# Tuning an antibody Fv against HypC

The target was the hydrogenase assembly protein HypC: MCLGIPVKVVEIKGKQGIGDIGGVRREVDLRFLEDVKVGDYVILHAGFAIQKLNEEEAKETLSFLEKMNM

The starting antibody Fv was: VH: QVQLVQSGAEVKKPGASVKVSCKASGYTFTDHIINWMRQAPGQGLEWMGWIFPLLGVPTYADKFQGRVTFTLDTSISTAYMELSRLRSDDTAVYYCARENTFSYAFDYWGQGTLVTVSS VL: DVVMTQSPLSLPVTLGQPASISCRSSQSLLNIDGNYDLHWYLQKPGQSPQLLIYLASNRASGVPDRFSGSGSGTDFTLKISRVEAEDVGVYYCMQNLWKEATFGQGTKLEIK

Predicted complex (target, then binder):
Amino acid sequence: MCLGIPVKVVEIKGKQGIGDIGGVRREVDLRFLEDVKVGDYVILHAGFAIQKLNEEEAKETLSFLEKMNM
Amino acid sequence: QVQLVQSGAEVKKPGASVKVSCKASGYTFTDHIINWMRQAPGQGLEWMGWIFPLLGVPTYADKFQGRVTFTLDTSISTAYMELSRLRSDDTAVYYCARENTFSYAFDYWGQGTLVTVSS
Amino acid sequence: DVVMTQSPLSLPVTLGQPASISCRSSQSLLNIDGNYDLHWYLQKPGQSPQLLIYLASNRASGVPDRFSGSGSGTDFTLKISRVEAEDVGVYYCMQNLWKEATFGQGTKLEIK
Repeated sequence: MCLGIPVKVVEIKGKQGIGDIGGVRREVDLRFLEDVKVGDYVILHAGFAIQKLNEEEAKETLSFLEKMNM
Repeated sequence: QVQLVQSGAEVKKPGASVKVSCKASGYTFTDHIINWMRQAPGQGLEWMGWIFPLLGVPTYADKFQGRVTFTLDTSISTAYMELSRLRSDDTAVYYCARENTFSYAFDYWGQGTLVTVSS
Repeated sequence: DVVMTQSPLSLPVTLGQPASISCRSSQSLLNIDGNYDLHWYLQKPGQSPQLLIYLASNRASGVPDRFSGSGSGTDFTLKISRVEAEDVGVYYCMQNLWKEATFGQGTKLEIK
């Protein structure tokens, strides 16, 4: 599992979506994940969502990135 | 210039396995998802699943889950489909196709591989 | 699974006349970009399928302009303005928006 960027899913159309990190919107391919919903956090790698995070995991990941001034 | 060349026809008995190869050329192999389809004689097209060479991760259609395996050899730009526990109704032409990164259409197809399952 | 339904399934046409093939999906094919993830393929006798139209209305490279695609939502149409002998084969619509890609049953175009 490669380390990727956590993004919040804000829109879903089939296996396609839009993710948000810090107000920046990016297209996300969701085809490798099951049961993704708007509001979920996912790890993005090469334009694909490769892992779903629960809210606690997402909060921890975003907190670490903020503390590193990322 | 983009080309997908598949392995030759196979005749198999029920219960056996078959492995079909799909060699890509004319593009960067790791940039495009490979989809697998089959077509029984006189019938329509049926999607079997996909694999992304960059990630090495396959997805299988529910109908084939547990019987099909997609693998890769990126050093020779080749994708493989293996179907196990063959039945007579697995007789079909098997196709690989490249997925376009912009449109998600299958823009280039292999020539097809006939697999005949007979007792 | 999204069901793709084509009509007619058999389409005999006189050379030089127009032809029209309908494709309906059980769910909307509107994608995140505002396009429709509906594609048309032609399988000529003895050949593998080839891409004809992508995203409902765009001709693939090398496809003559007598082929056009249209539609929105769940209803899509492929038109051939003037059928030629080389157009003989089976036409398939396909959706690739929803998880498992699905094809229509195919429409066999023949010259009568």

The site lay across strands and loops of HypC. VH faced a hydrophobic patch formed by Phe32, Phe48 and Ile50, bordered by Arg31, His45 and Ala46. VL faced the more polar stretch from Glu11 to Ile18, together with Glu27.

All structures and binding effects described here were computed, and none was measured. Residues are numbered sequentially along each chain. Antibody residues carry VH or VL, and unmarked residues belong to HypC. Each variant was made from the parent sequence, the best design up to that point.

## 1. VH L55N and VL I32R/D33N

This variant ranked far lower than the starting design. It could not be placed reliably on HypC, so its contacts were unknown. VL Ile32 had nestled against Glu11, Lys13 and Gln16 through Ile18, and a charged arginine may have fitted poorly there, although the substitutions were not tested separately.

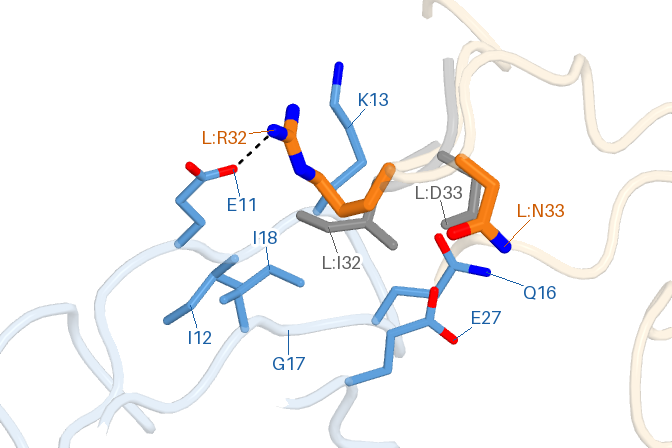
VL I32R/D33N near Glu11, Lys13, Gln16, Ile18 and Glu27, with old side chains gray, new ones orange and target residues blue. Only one of the repeated predictions is pictured each time, with dashes for its possible hydrogen bonds; the text follows the consensus of the predictions, so the two can differ.

## 2. VH F52R/Y104R and VL D37G

Predicted affinity was far lower, and again no dependable binding geometry emerged. VH Phe52 had rested on Phe32 and Phe48, while VL Asp37 had hydrogen-bonded to Gln16. Burying a charge in the aromatic patch was a plausible cause.

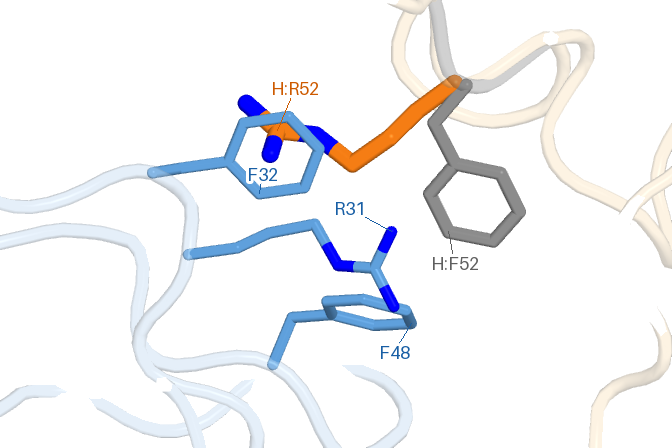
VH F52R beside Arg31, Phe32 and Phe48, with the variant laid onto the parent's pose.

## 3. VH V57K and VL D33N/N35D

The variant was predicted to bind better and became the parent sequence. VL Asp33 had held a negative charge close to Glu27, whereas the neutral asparagine hydrogen-bonded to it, probably turning repulsion into attraction. VH Lys57 kept the valine's contact with Phe32, and VL position 35 still had no stable partner. The bond from VL Asp37 to Gln16 was lost.

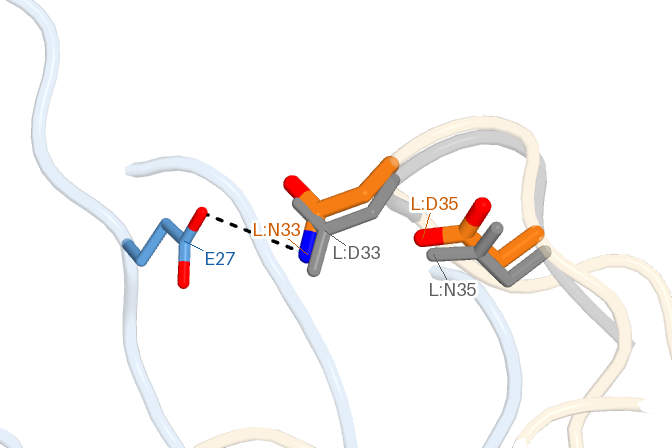
VL D33N/N35D shown with Glu27.

## 4. VH T59F and VL N96G/L97F

By the model, this variant was far less likely to bind. VL Gly96 kept a backbone hydrogen bond to Lys15 but lacked the asparagine's side-chain bond, which may have mattered. The new rings added little: VL Phe97 repeated the leucine's contacts, and VH Phe59 lost the threonine's faint touch on Phe32.

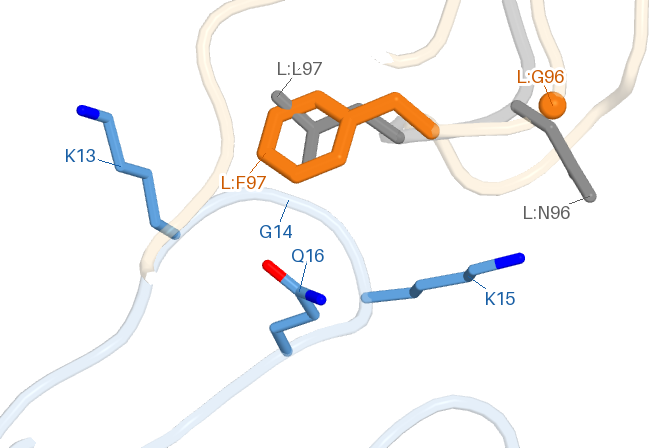
VL N96G/L97F beside Lys13, Gly14, Lys15 and Gln16.

## 5. VH W50Y/L54F/F102G

Predicted affinity was essentially unchanged, and the parent sequence was kept. VH Phe54 reached His45 and Ile50, where leucine had only grazed Ala46. VH Tyr50 held Arg31 and Phe32 but lost Lys15, and VL Leu97 lost its contacts with Lys13 through Lys15. VH position 102 had no stable contact in either form. Gains and losses may have cancelled.

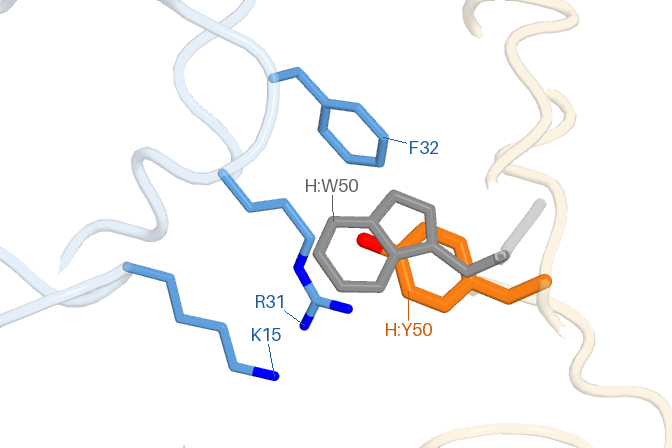
VH W50Y with Lys15, Arg31 and Phe32.

## 6. VH I33V/L54F and VL K99E

This combination ranked higher and was carried forward as the parent sequence. VH Phe54 again lay against His45 and Ile50, and VH Thr30 and VH Asp31 gained hydrogen bonds to His45. The smaller VH Val33 kept Phe32 and Phe48 while releasing Arg31. VL Glu99 settled against Lys15, an opposite charge replacing a like one. Any of the three could have contributed.

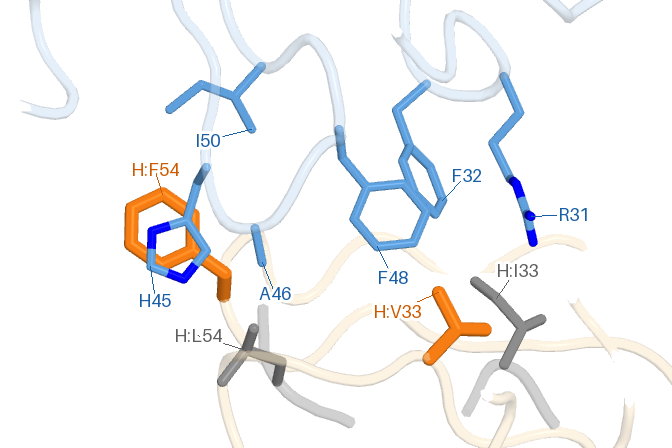
VH I33V/L54F with Arg31, Phe32, His45, Phe48 and Ile50.

## 7. VH F54S/K57L and VL L30Q

The variant was predicted to bind far worse. VH Ser54 no longer reached His45 or Ile50, and the neighbouring hydrogen bonds to His45 disappeared, suggesting that the ring had supported this edge of the interface. VH Leu57 touched Phe32 without the bond that lysine made to its backbone in the parent. VL Gln30 lost a backbone bond to Lys13.

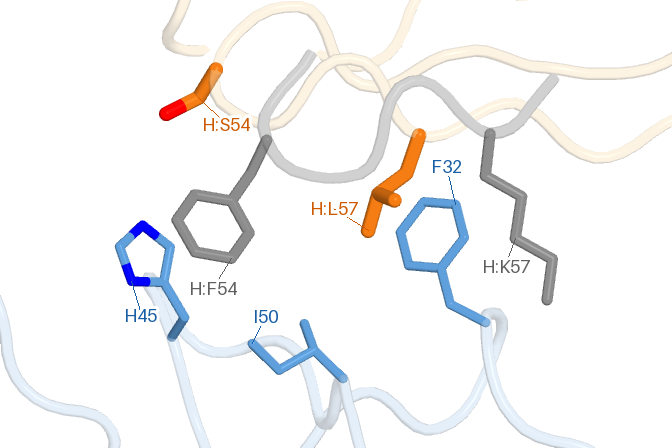
VH F54S/K57L with Phe32, His45 and Ile50.

## 8. VH W50L/F52M/K57R

These substitutions ranked far lower, although the contacts offered little explanation. VH Met52 still met Phe32 and Phe48, VH Arg57 still bonded to the Phe32 backbone, and VH Leu50 traded Arg31 for Phe32. Two flexible side chains may have filled the space less well than the rings they replaced.

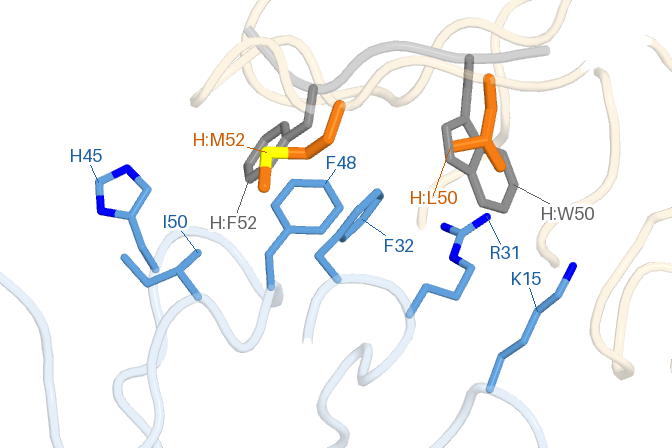
VH W50L/F52M near Arg31, Phe32 and Phe48.

## 9. VH V33I and VL N31M/N33T

Predicted affinity was lower. VH Ile33 regained Arg31 and VL Met31 leaned on Gln16, but VL Thr33 touched Glu27 without hydrogen-bonding to it. The bond from VL Asp37 to Gln16, present again in the parent, also went. The added packing apparently did not repay the polar losses.

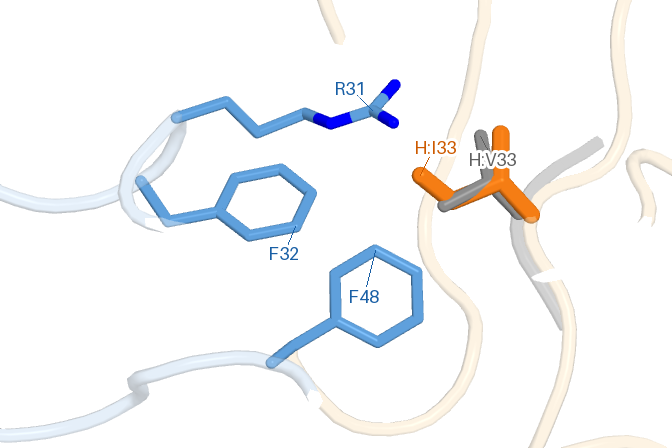
VH V33I beside Arg31, Phe32 and Phe48.

## 10. VH K57V and VL N31D/D37N

The model judged this variant less likely to bind. VH Val57 could not replace the lysine's hydrogen bond to the Phe32 backbone, and VL Asn37 let go of Gln16. Those losses may have outweighed the gains, which included closer contact between VL Asp31 and Gln16.

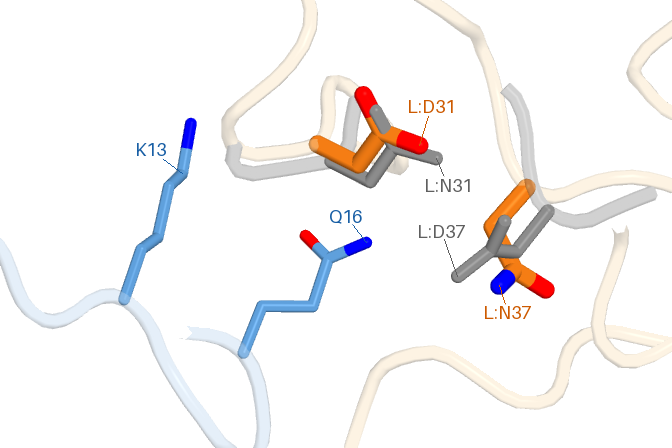
VL N31D/D37N with Lys13 and Gln16.

## 11. VH V33I/T101N and VL N33D

This variant ranked far below the parent sequence. VH Asn101 gained a hydrogen bond to the Ala46 backbone and VH Ile33 reached Arg31, but VH Thr30 lost its bond to His45. VL Asp33 again set an acid beside Glu27, a likely penalty consistent with variant 3.

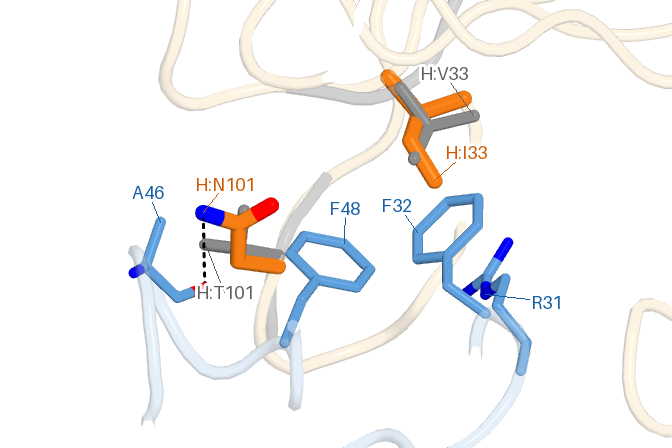
VH V33I/T101N with Arg31, Phe32, Ala46 and Phe48.

## 12. VH F54L and VL N33D/D37N

Binding was predicted to be far worse. VH Leu54 still touched His45 and Ile50, so the polar changes were the more evident suspects. VL Asp33 faced the like charge of Glu27, VL Asn37 lost Gln16, and VH Thr30 no longer bonded to His45.

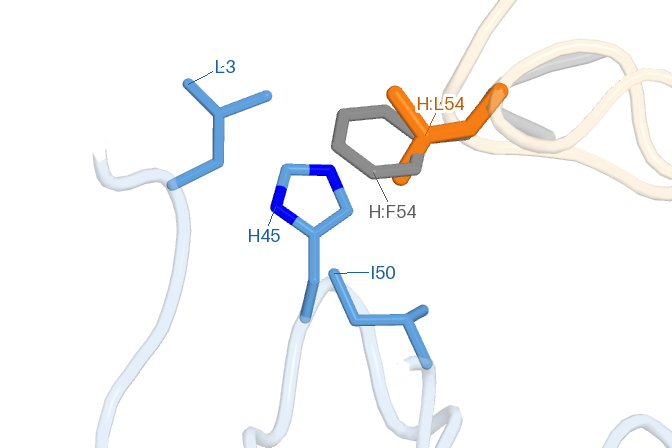
VH F54L with Leu3, His45 and Ile50.

## 13. VH F52P/L55F/Y104R

Predicted affinity fell sharply. VH Pro52 lost Phe48, and VH Phe55 gave up the leucine's contacts with Phe32 and Ile50, probably leaving the hydrophobic patch poorly covered. VH Arg104 lay against Gln16 instead of hydrogen-bonding to Glu27 as the tyrosine had.

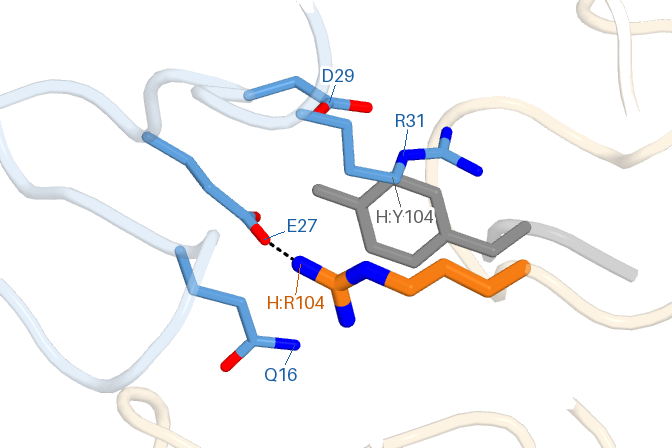
VH Y104R among Gln16, Glu27, Asp29 and Arg31.

## 14. VH D31E and VL N31W/L97W

The variant ranked lower. Both tryptophans gained contact with Gln16, although VL Asp37 lost its bond there. VH Glu31 only brushed His45 and Ala46, and the hydrogen bonds to His45 from VH positions 30 and 31 vanished. The longer acid may have overshot a partner that aspartate reached well.

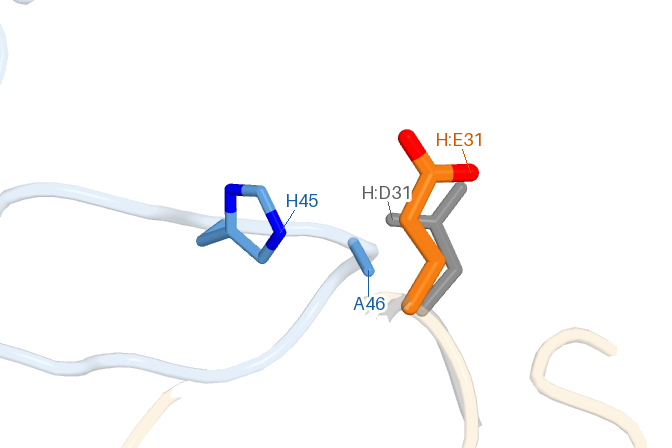
VH D31E beside His45 and Ala46.

## 15. VH E99W/Y104Q and VL N31S

By the model, binding became much less likely. VH Trp99 lay against Arg31 but could not reproduce the glutamate's salt bridge, and VH Gln104 lost the bond to Glu27. VL Ser31 remained as peripheral as the asparagine, which pointed toward the VH substitutions.

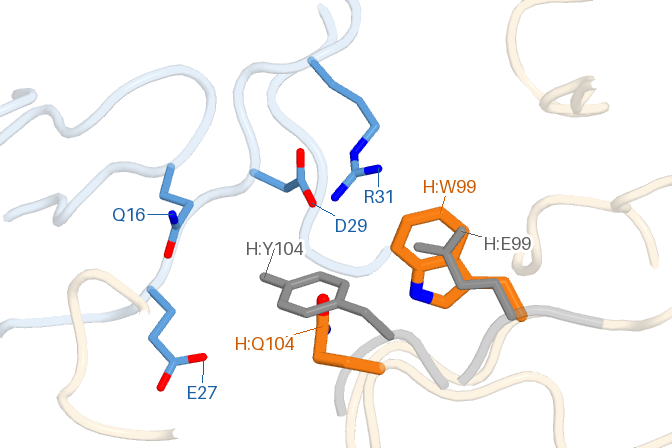
VH E99W/Y104Q with Gln16, Glu27, Asp29 and Arg31.

## 16. VH F54E/E99G and VL L97S

This variant ranked far lower and gave no trustworthy model of the complex. It removed the acid that paired with Arg31 and put a charge where a ring had covered His45 and Ile50. Either could have been costly, whereas VL Leu97 had only skimmed Gln16.

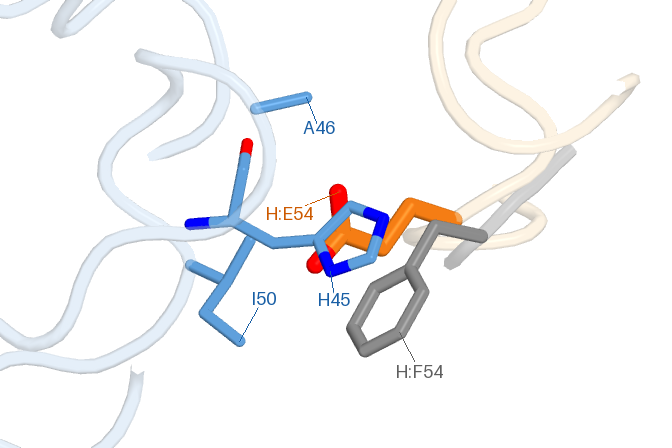
VH F54E near His45, Ala46 and Ile50, with the variant laid onto the parent's pose.

## 17. VH F52Y and VL D37T/E99K

Predicted affinity was much lower. VL Thr37 lost Gln16, and VL Lys99 lost Lys15, possibly through charge repulsion. VH Tyr52 kept both Phe32 and Phe48, so the contacts did not reveal whether its hydroxyl carried a cost.

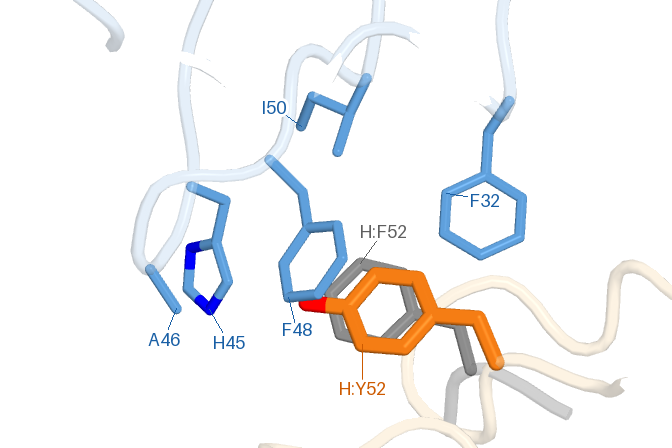
VH F52Y near Phe32, His45, Phe48 and Ile50.

## 18. VH W50Y and VL N31L/W98Q

The variant was predicted to bind better and replaced the parent sequence. VH Tyr50 touched both Arg31 and Phe32, where the parent's tryptophan met only Arg31. VL Leu31 settled on Gln16 and VH Thr101 reached Phe48, although VL Asp37 lost its hydrogen bond. VL position 98 had no stable contact before or after. Closer packing probably helped, but VH W50Y had also appeared in the neutral variant 5 and could not take sole credit.

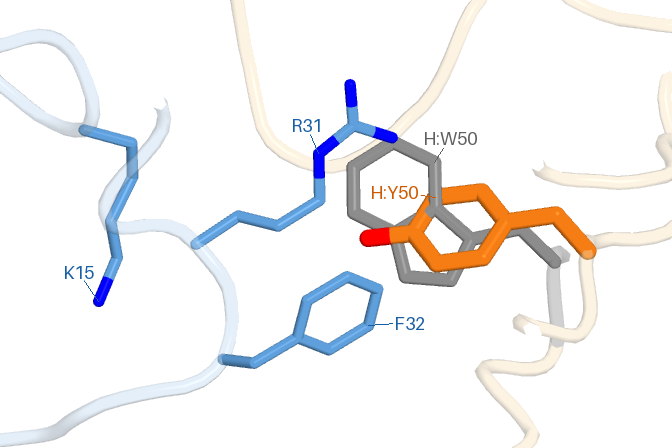
VH W50Y beside Lys15, Arg31 and Phe32.

## The resulting design and what HypC favors

Variant 18 was the best overall and ranked far higher than the start: VH: QVQLVQSGAEVKKPGASVKVSCKASGYTFTDHVINWMRQAPGQGLEWMGYIFPFLGKPTYADKFQGRVTFTLDTSISTAYMELSRLRSDDTAVYYCARENTFSYAFDYWGQGTLVTVSS VL: DVVMTQSPLSLPVTLGQPASISCRSSQSLLLINGDYDLHWYLQKPGQSPQLLIYLASNRASGVPDRFSGSGSGTDFTLKISRVEAEDVGVYYCMQNLQEEATFGQGTKLEIK

It carried VH I33V/W50Y/L54F/V57K and VL N31L/D33N/N35D/W98Q/K99E, and its interface was predicted with confidence.

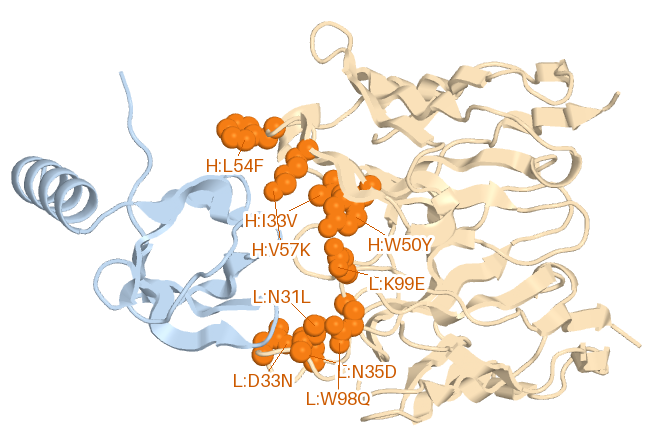
The final complex, with HypC pale blue, the Fv pale orange and side chains that differ from the start as orange spheres.

Because substitutions always came in groups, preferences at single positions remain inferences. In VH, the predictions favored aromatic rings at 50, 52 and 54, with aliphatic side chains at 33 and 55, covering Phe32, Phe48, Ile50 and their rim. Around that core they favored matched polar partners: VH Glu99 for Arg31, VH Asp31 for His45 and VH Lys57 for the Phe32 backbone. On the other side they favored hydrophobic VL Leu31 and VL Ile32 against the strands around Gln16, and a neutral hydrogen-bond donor, VL Asn33, beside Glu27.

The predictions argued against placing an acid next to Glu27, replacing the VH rings with small or charged residues, and giving up the salt bridge to Arg31.